# Nanobody design against the endoribonuclease YbeY

Target, bacterial YbeY: MTRPIVLHHTPGCGTAAEADAAVRALAGAMDALGIDAAAEVALVLTDDAELRRLNLAFRGLDKPTDVLSFPSDPDDLPPGEPPYLGDIVISVAYAAAGAAQAGHPLARELCLLAVHGLLHLVGHEDASEAGAEAMRRLEVELGVRAAEDG

Starting nanobody (VHH, 123 residues): QVQLVESGGGLVQAGGSLRLSCAASGRTSRIHVYGWFRQAPGKERESVAAIRRRSIYVHYADSVKGRFTISRDNSKNTVYLQMNSLKPEDTAVYYCAAADRLFDLLVERFAYWGQGTQVTVSS

The predicted pose of the binder on its target:
């Protein structure tokens, strides 16, 4: 059974195989978190310019970012449509730079960012130190972040 | 496959209010963004406001922030533009538009357009 993940993949922003890996990681995380099987999410793989515009418009920061999450409006559920979690929007170019810096493939970085965005959609936050650590632990448990060595 | 029909335009005195409506029909589940655009005589069509169909984010042009409110009712496939504190420079044809992309405010990225409704603000 396939999870209802709507992929929007801007041409030139990563390969199909890399996008598919991110979709699979997102689906696996949704399963592990017990999210309603009918709940939809959009995954958008796009460029720095798009994320920069969104970051400025919604956070007031005129700089690129790797991922933004836009939760659904819980008060405005259209009749006959499934529940909707929201949108996860990733800059592939920014992710590629982060992957290179971390020394791992772009596909792995995209998997991490997709799951990170999902955690935001379901109510996690990383503005606080405690919240950021809790999110990192979940990302390890969900198989998209390497466990801390010590 | 998406049709958009605007209503609610008209003549109003400066300082007044109007509420525009846009009814969407057809394959509305493909819409990710509704937008309102306007075109004054001799000017290029410009973005006024945008709302994501199924998320909580809205965007406004600087010239209308604090005066205009975009909203939608997905049970009726309708998007609204409440325009308060209207000024003569708001005079334009207002267009409802829809995009099947998630967050683009560029005119060329909107695939579906209404025929427009005239708003005239007298001084």
């Amino acid at each position: 059974m396939t999870r209802p993940i709507v992929l929007h993949h801007t041409p030139g922003c990563g390969t199909a195989a890399e996008a598919d890996a991110a979709v699979r990681a997102l689906a696996g995380a949704m399963d592990a978190l017990g999210i309603d099987a009918a709940a939809e999410v959009a995954l958008v793989l796009t460029d720095d310019a798009e994320l920069r515009r969104l970051n400025l418009a919604f956070r007031g920061l005129d700089k690129p970012t790797d991922v933004l999450s836009f939760p659904s409006d819980p008060d405005d559920l259209p009749p006959g449509e499934p529940p909707y979690l929201g949108d996860i929007v990733i800059s592939v170019a920014y992710a590629a730079a982060g992957a290179a810096q971390a020394g791992h493939p772009l596909a792995r970085e995209l998997c991490l960012l997709a799951v990170h965005g999902l955690l935001h959609l379901v109510g996690h936050e990383d503005a606080s130190e405690a919240g950021a650590e809790a999110m990192r632990r979940l990302e390890v448990e969900l198989g998209v972040r390497a466990a801390e060595d010590g | 496959q998406v049709q958009l029909v605007e209503s609610g335009g008209g003549l109003v005195q400066a300082g007044g209010s109007l509420r525009l409506s846009c009814a969407a029909s057809g394959r509305t589940s493909r819409i990710h963004v509704y937008g309102w655009f306007r075109q004054a005589p001799g000017k290029e069509r410009e973005s006024v406001a945008a709302i994501r169909r199924r998320s909580i984010y809205v965007h406004y042009a600087d010239s209308v922030k604090g005066r205009f409110t975009i909203s939608r009712d997905n049970s009726k496939n309708t998007v609204y533009l409440q325009m308060n504190s209207l000024k003569p420079e708001d005079t334009a044809v207002y267009y409802c538009a829809a995009a099947d992309r998630l967050f683009d405010l560029l005119v060329e990225r909107f695939a579906y357009w209404g025929q427009g409704t005239q708003v005239t603000v007298s001084s």

The site on YbeY combines a helical stretch (E50, R53, L54, A57), strands (H8, A42, V44, F70, P71, D87, V89) and loops rich in acidic residues and prolines (E40, S72, D73 and much of D76 to Y84). Residues are numbered sequentially along each chain, not by an antibody scheme, and belong to the nanobody unless marked as the target's.

Every structure and binding effect here is computed by a predictive model, not measured. Each design is built on the current lead and compared with it. Initially that is the starting nanobody, which has no reliably modelled position on YbeY.

## The CDR2 and CDR3 loops

Design 1 is L102K in CDR3, where the leucine has no assignable contacts. It is a poorer predicted binder. The lysine version cannot be placed confidently either, so no contact explains the difference.

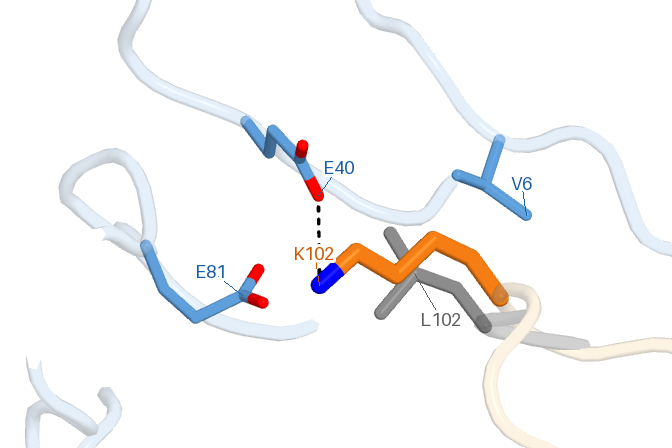
L102K near target V6, E40 and E81, with the old binder laid onto the new pose (old side chain gray, new orange, target residues blue). The close-ups each come from a single predicted structure, whose polar contacts are dashed; the discussion ignores those that don't recur across predictions.

Design 2, R53F+S55R, changes CDR2 residues whose partners are likewise unknown. The pair is predicted to destabilize the complex. It trades one arginine for an aromatic ring and introduces another nearby, but the pose stays uncertain and gives no reason for the result.

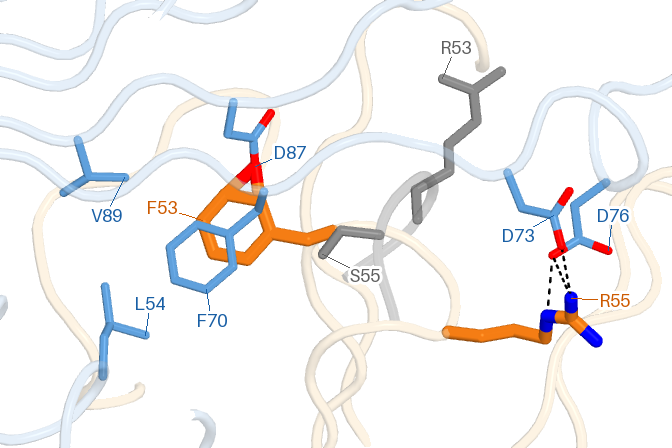
R53F+S55R near target F70, D73, D76 and D87, with the old binder laid onto the new pose.

Design 3, R53D+S55H+D100E, takes the same CDR2 positions plus a CDR3 aspartate, also without known contacts. The result is a poorer predicted binder, still with no settled pose. Reversing a positive charge might suit an acidic site badly, though no substitution is isolated.

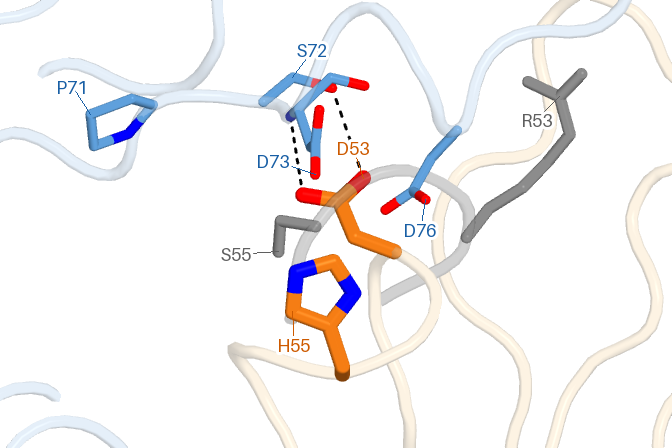
R53D and S55H near target P71, S72, D73 and D76, with the old binder laid onto the new pose.

Design 4 is I56S+R109E, replacing a CDR2 isoleucine and a CDR3 arginine that have no established partners. This combination is predicted to stabilize the complex and becomes the current lead. A confident pose appears, in which S56 pairs backbone to backbone with target P71 and also appears to reach that backbone with its hydroxyl. E109 makes no lasting contact. A small polar residue plausibly lets CDR2 lie close to the target strand, but the charge reversal may contribute too.

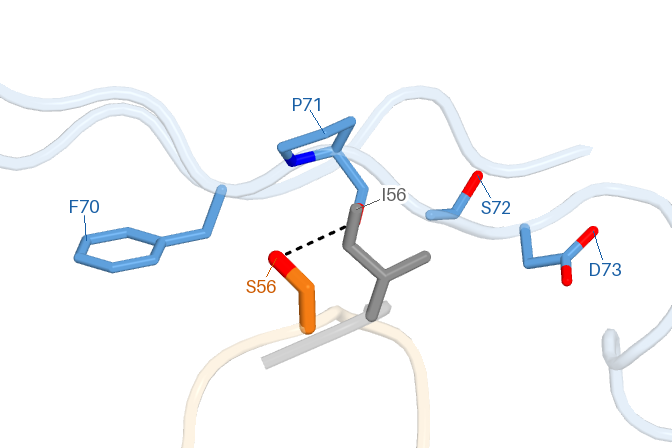
I56S beside target F70, P71, S72 and D73.

## CDR2 and the target's long loop

Design 5 is R53N alone, at an arginine that forms a salt bridge with target E81. It is a much poorer predicted binder, and the pose becomes unreliable. Asparagine is shorter and neutral, so the likely cause is loss of the charge pairing with E81.

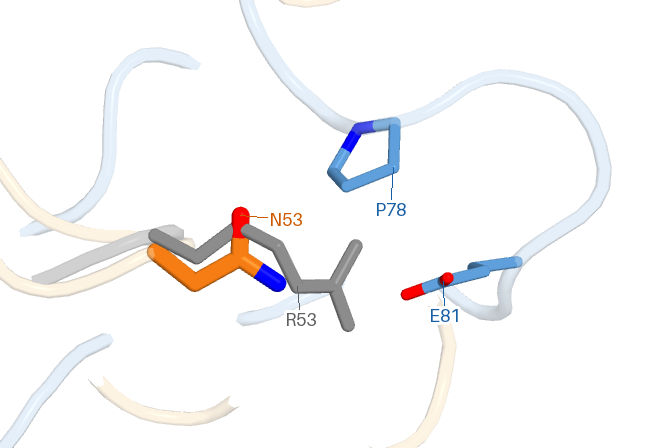
R53N near target P78 and E81, with the variant laid onto the earlier design's pose.

Design 6 is R54Y+S56T. R54 forms salt bridges with target E40 and E81, rests against target P78 and Y84, and hydrogen bonds to the backbone of target P82; S56 holds target P71. These substitutions are predicted to destabilize the complex severely, leaving no dependable pose. Tyrosine can pack but cannot replace the charge, while threonine adds a branch next to the backbone pairing. Either could be responsible.

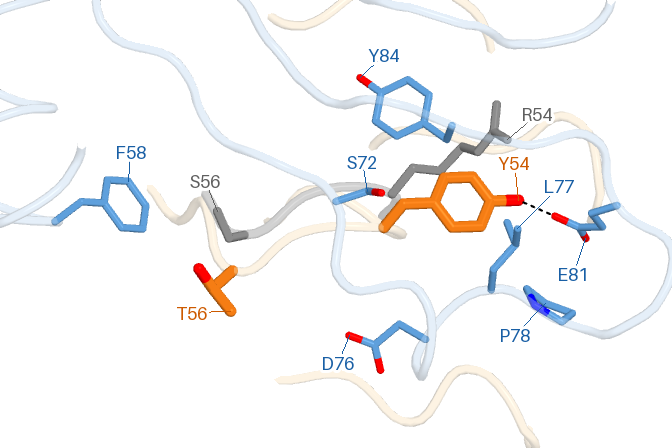
R54Y+S56T among target S72, D76, P78, E81 and Y84.

Design 7, R54E+S55L+L105A, changes that arginine along with S55, which lies against target F70 and hydrogen bonds to target D87, and L105, which grazes target R53. It is a far poorer predicted binder. The model no longer settles on a pose. Glutamate would probably repel target E40 and E81, and leucine lacks serine's hydroxyl, but the effects cannot be separated.

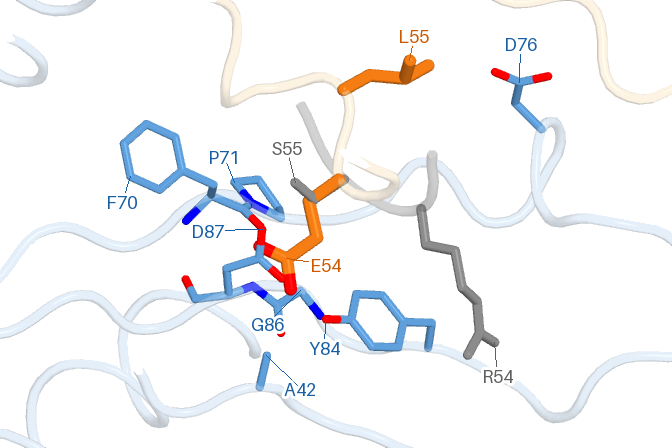
R54E and S55L near target F70, P71, Y84 and D87, with the variant laid onto the earlier design's pose.

Design 8 is R52Y+R54Y. Alongside the contacts of R54, R52 supplies a salt bridge to target D87 and a hydrogen bond to target Y84. The double substitution is predicted to destabilize the complex. Confidence in the pose is lost, consistent with an acidic surface that favors positive charge over aromatic bulk here.

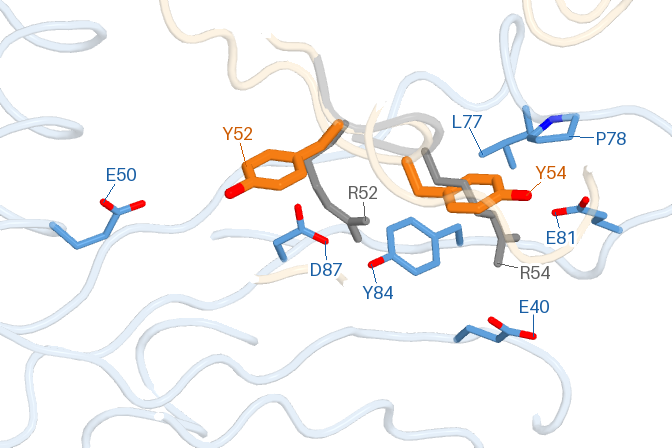
R52Y+R54Y near target E40, E81, Y84 and D87, with the variant laid onto the earlier design's pose.

## CDR3 and the target's helix and sheet

Design 9 is Y57F+V107P. Y57 in CDR2 sits against target L54 and F70, whereas V107 in CDR3 has no persistent contact. This is a better predicted binder, and both substitutions carry forward. F57 keeps the same partners and P107 gains none, so the contacts do not explain the improvement. Dropping a hydroxyl may suit the nonpolar patch, or proline may stiffen CDR3.

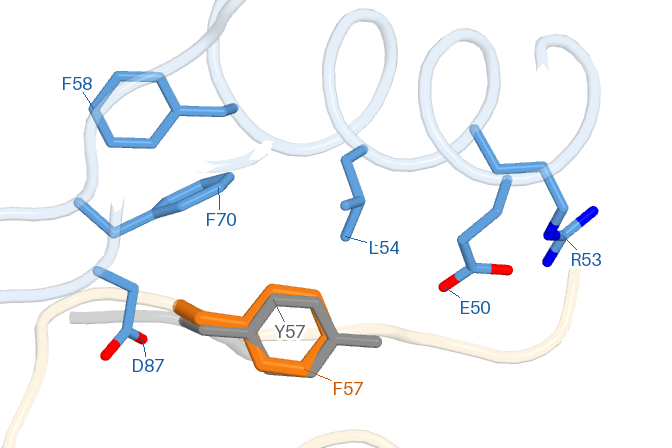
Y57F beside target L54, F58 and F70.

Design 10, D104E, lengthens an acidic residue that only brushes target H8. Predicted binding is essentially unchanged, and the current lead stays. Glutamate touches H8 just as lightly, suggesting that the extra reach finds nothing useful.

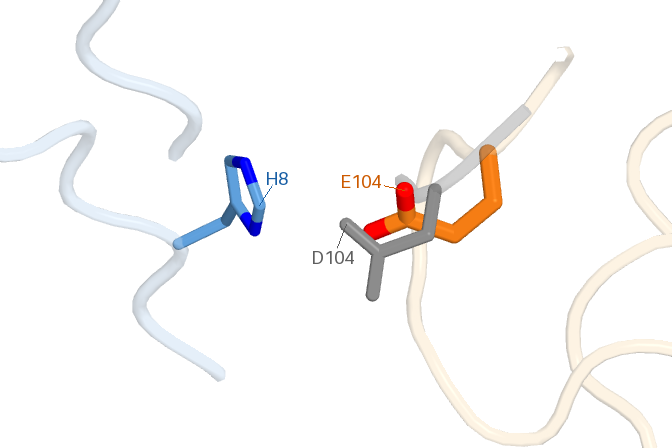
D104E beside target H8.

Design 11 is S55T+L105V. S55 contacts target F70 and D87, and L105 now skims target E50. A large destabilization of the complex is predicted, with no trustworthy pose. Threonine retains a hydroxyl, so its added methyl may crowd a tight space, although the valine could share the blame.

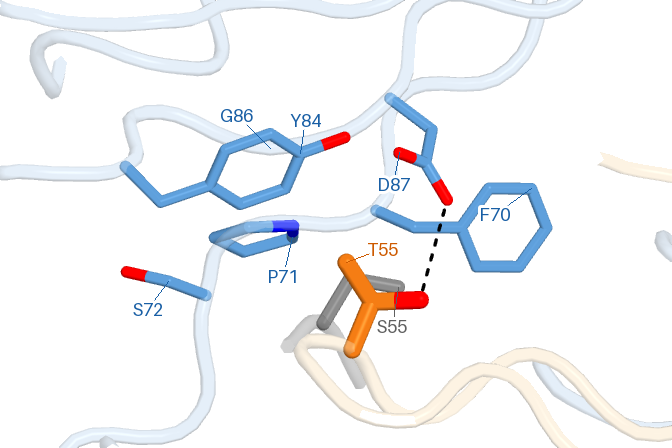
S55T among target F70, P71, Y84 and D87.

Design 12 is S56I+F103H. S56 hydrogen bonds to and packs against target P71, while F103 nestles among target V44, L54 and V89. The design is a much poorer predicted binder and cannot be positioned with confidence. Restoring isoleucine removes the serine hydroxyl, and histidine puts a more polar ring into a hydrophobic patch; both are plausible costs.

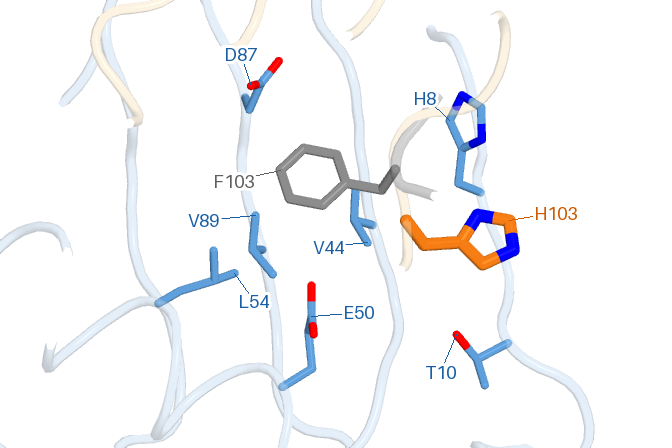
F103H among target V44, L54, D87 and V89.

Design 13 is H32D+V58T+D104A. H32 in CDR1 has no regular partner, V58 in CDR2 grazes target A57, and D104 grazes target H8. Together the substitutions are predicted to stabilize the complex, and all join the current lead.

T58 still only brushes target A57, and neither D32 nor A104 holds a contact, but CDR3 shifts. F103 gains a backbone hydrogen bond to target R53 and packing against target F70, and L105 settles against target R53. Meanwhile F103 leaves target V44, and L102 leaves target A42. The gain may come from this reseating, which cannot be assigned to one substitution.

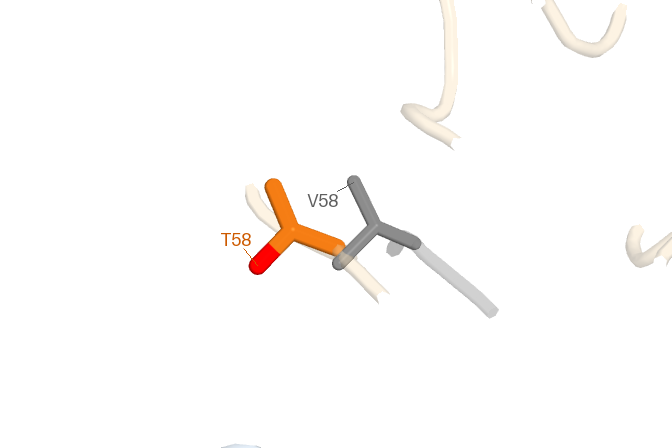
V58T, with no target residue close enough to be drawn.

## Around target F70 and R53

Design 14 is S55L+L105V, replacing the serine that contacts target F70 and D87 and the leucine now lying against target R53. It is a poorer predicted binder.

L55 packs against target F70, S72 and Y84 but cannot hydrogen bond to target D87, and V105 only skims target R53 and F58. R54 loses its links to target E81 and P82, and S56 loses its backbone pairing with target P71. New contacts, including a hydrogen bond from S56 to target D76, apparently do not compensate. The larger residue at 55 may be displacing CDR2.

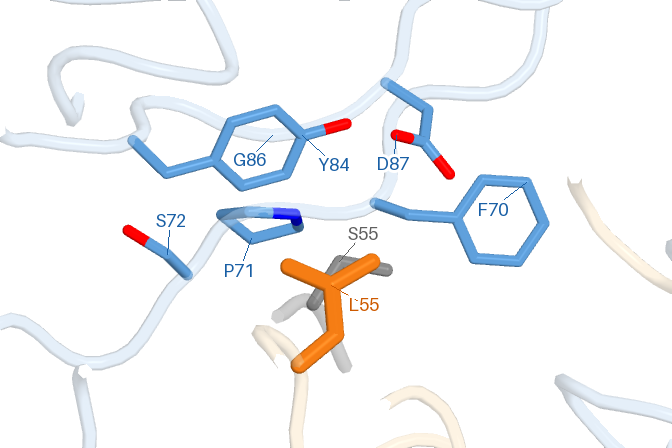
S55L among target F70, S72, Y84 and D87.

Design 15, S55R+F57Y, changes the same serine and returns a hydroxyl to F57, which rests on target L54 and F70. This is predicted to destabilize the complex strongly.

R55 contacts target P71 and S72, hydrogen bonding to the P71 backbone instead of pairing with target D87. Y57 keeps target F70 but exchanges target L54 for F58. R52 loses its hydrogen bond to target Y84, and R54 again lets go of target E81 and P82. That recurring loss points to crowding at 55, though the tyrosine may add to it.

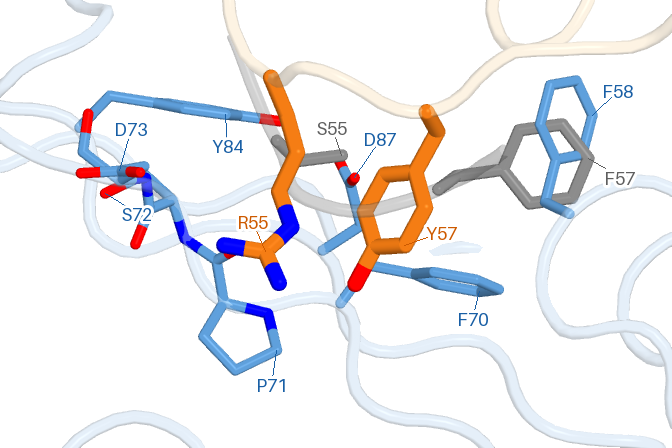
S55R+F57Y near target F58, F70, P71, S72 and D87.

Design 16 is R101I, at a CDR3 arginine lying close to the similarly charged target R53. It is a better predicted binder and becomes the current lead. I101 makes no steady contact with YbeY, so the benefit probably comes from relieving repulsion.

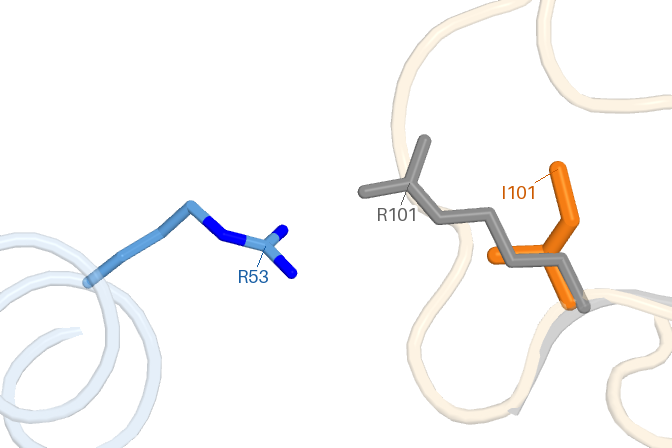
R101I near target R53.

Design 17 is R53K+L102M. Binder R53 forms its salt bridge with target E81, and L102 lies against target H8. The pair leaves predicted stability about the same and is not carried forward. K53 keeps the salt bridge and adds packing on target P78, while M102 reaches target V44 and D87 as well as H8. In contrast to R53N, the charge is preserved, which may be why the change is tolerated. The extra packing brings no evident gain.

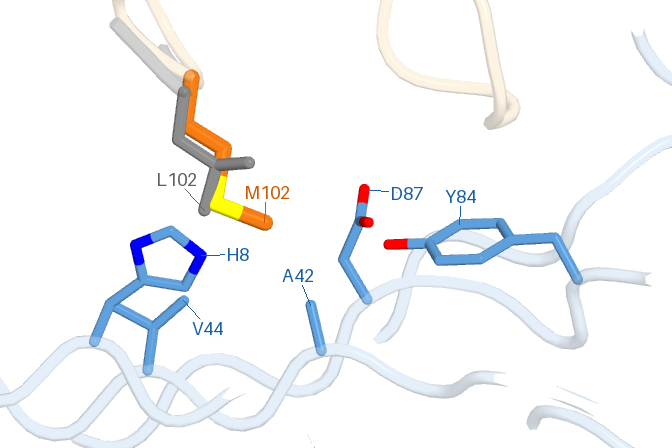
L102M among target H8, A42, V44 and D87.

Design 18 is S55V alone, at the serine touching target F70 and D87. Valine is predicted to destabilize the complex. It packs against target P71, S72 and Y84 in place of those partners, and its neighbors lose hydrogen bonds: R52 to target Y84, R54 to target P82, and the S56 backbone to target P71. With this position isolated, the likely reading is that serine's small size and hydroxyl together keep CDR2 seated, which fits every replacement tried here.

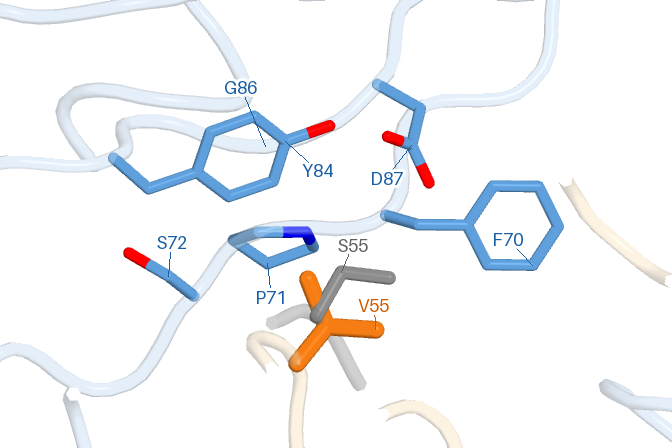
S55V among target F70, P71, S72, Y84 and D87.

## The resulting complex

Design 16 is the best overall, carrying H32D+I56S+Y57F+V58T+R101I+D104A+V107P+R109E. It is a far better predicted binder than the starting nanobody, with a confidently modelled interface.

Its sequence: QVQLVESGGGLVQAGGSLRLSCAASGRTSRIDVYGWFRQAPGKERESVAAIRRRSSFTHYADSVKGRFTISRDNSKNTVYLQMNSLKPEDTAVYYCAAADILFALLPEEFAYWGQGTQVTVSS

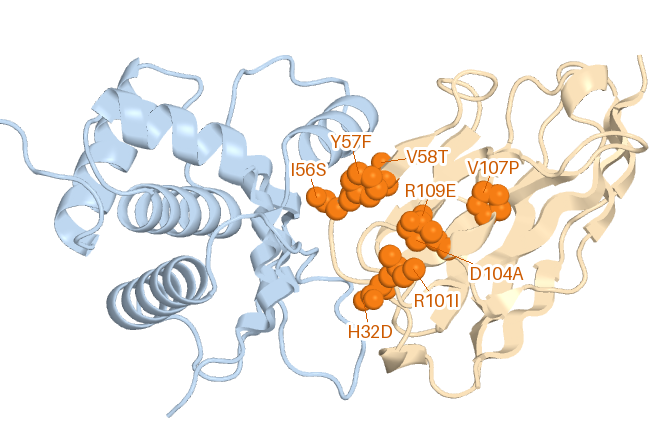
The whole final complex, with YbeY pale blue, the nanobody pale orange and side chains that differ from the start as orange spheres.

## What YbeY wants from a binder

The predictions favor an interface centered on CDR2, with positive side chains at 52, 53 and 54 facing target D87, E81 and E40. Position 53 has the most direct support, and it tolerates lysine when tested alongside L102M. Serines are favored at 55 and 56, where they hydrogen bond to target D87 and the backbone of target P71.

Beside this polar region, the predictions favor phenylalanines at 57 and 103 over the hydrophobic patch around target L54 and F70, although neither is tested alone. L102 and L105 add packing on target H8 and R53. Framework R72 and N74 contact target D76 but remain untested.

The changes to avoid, on these predictions, are loss of positive charge at 52 to 54, larger or branched residues at 55 and probably 56, and a positive charge at 101 beside target R53. Extra packing appears to be a poor trade when it disturbs the hydrogen bonds and salt bridges of CDR2.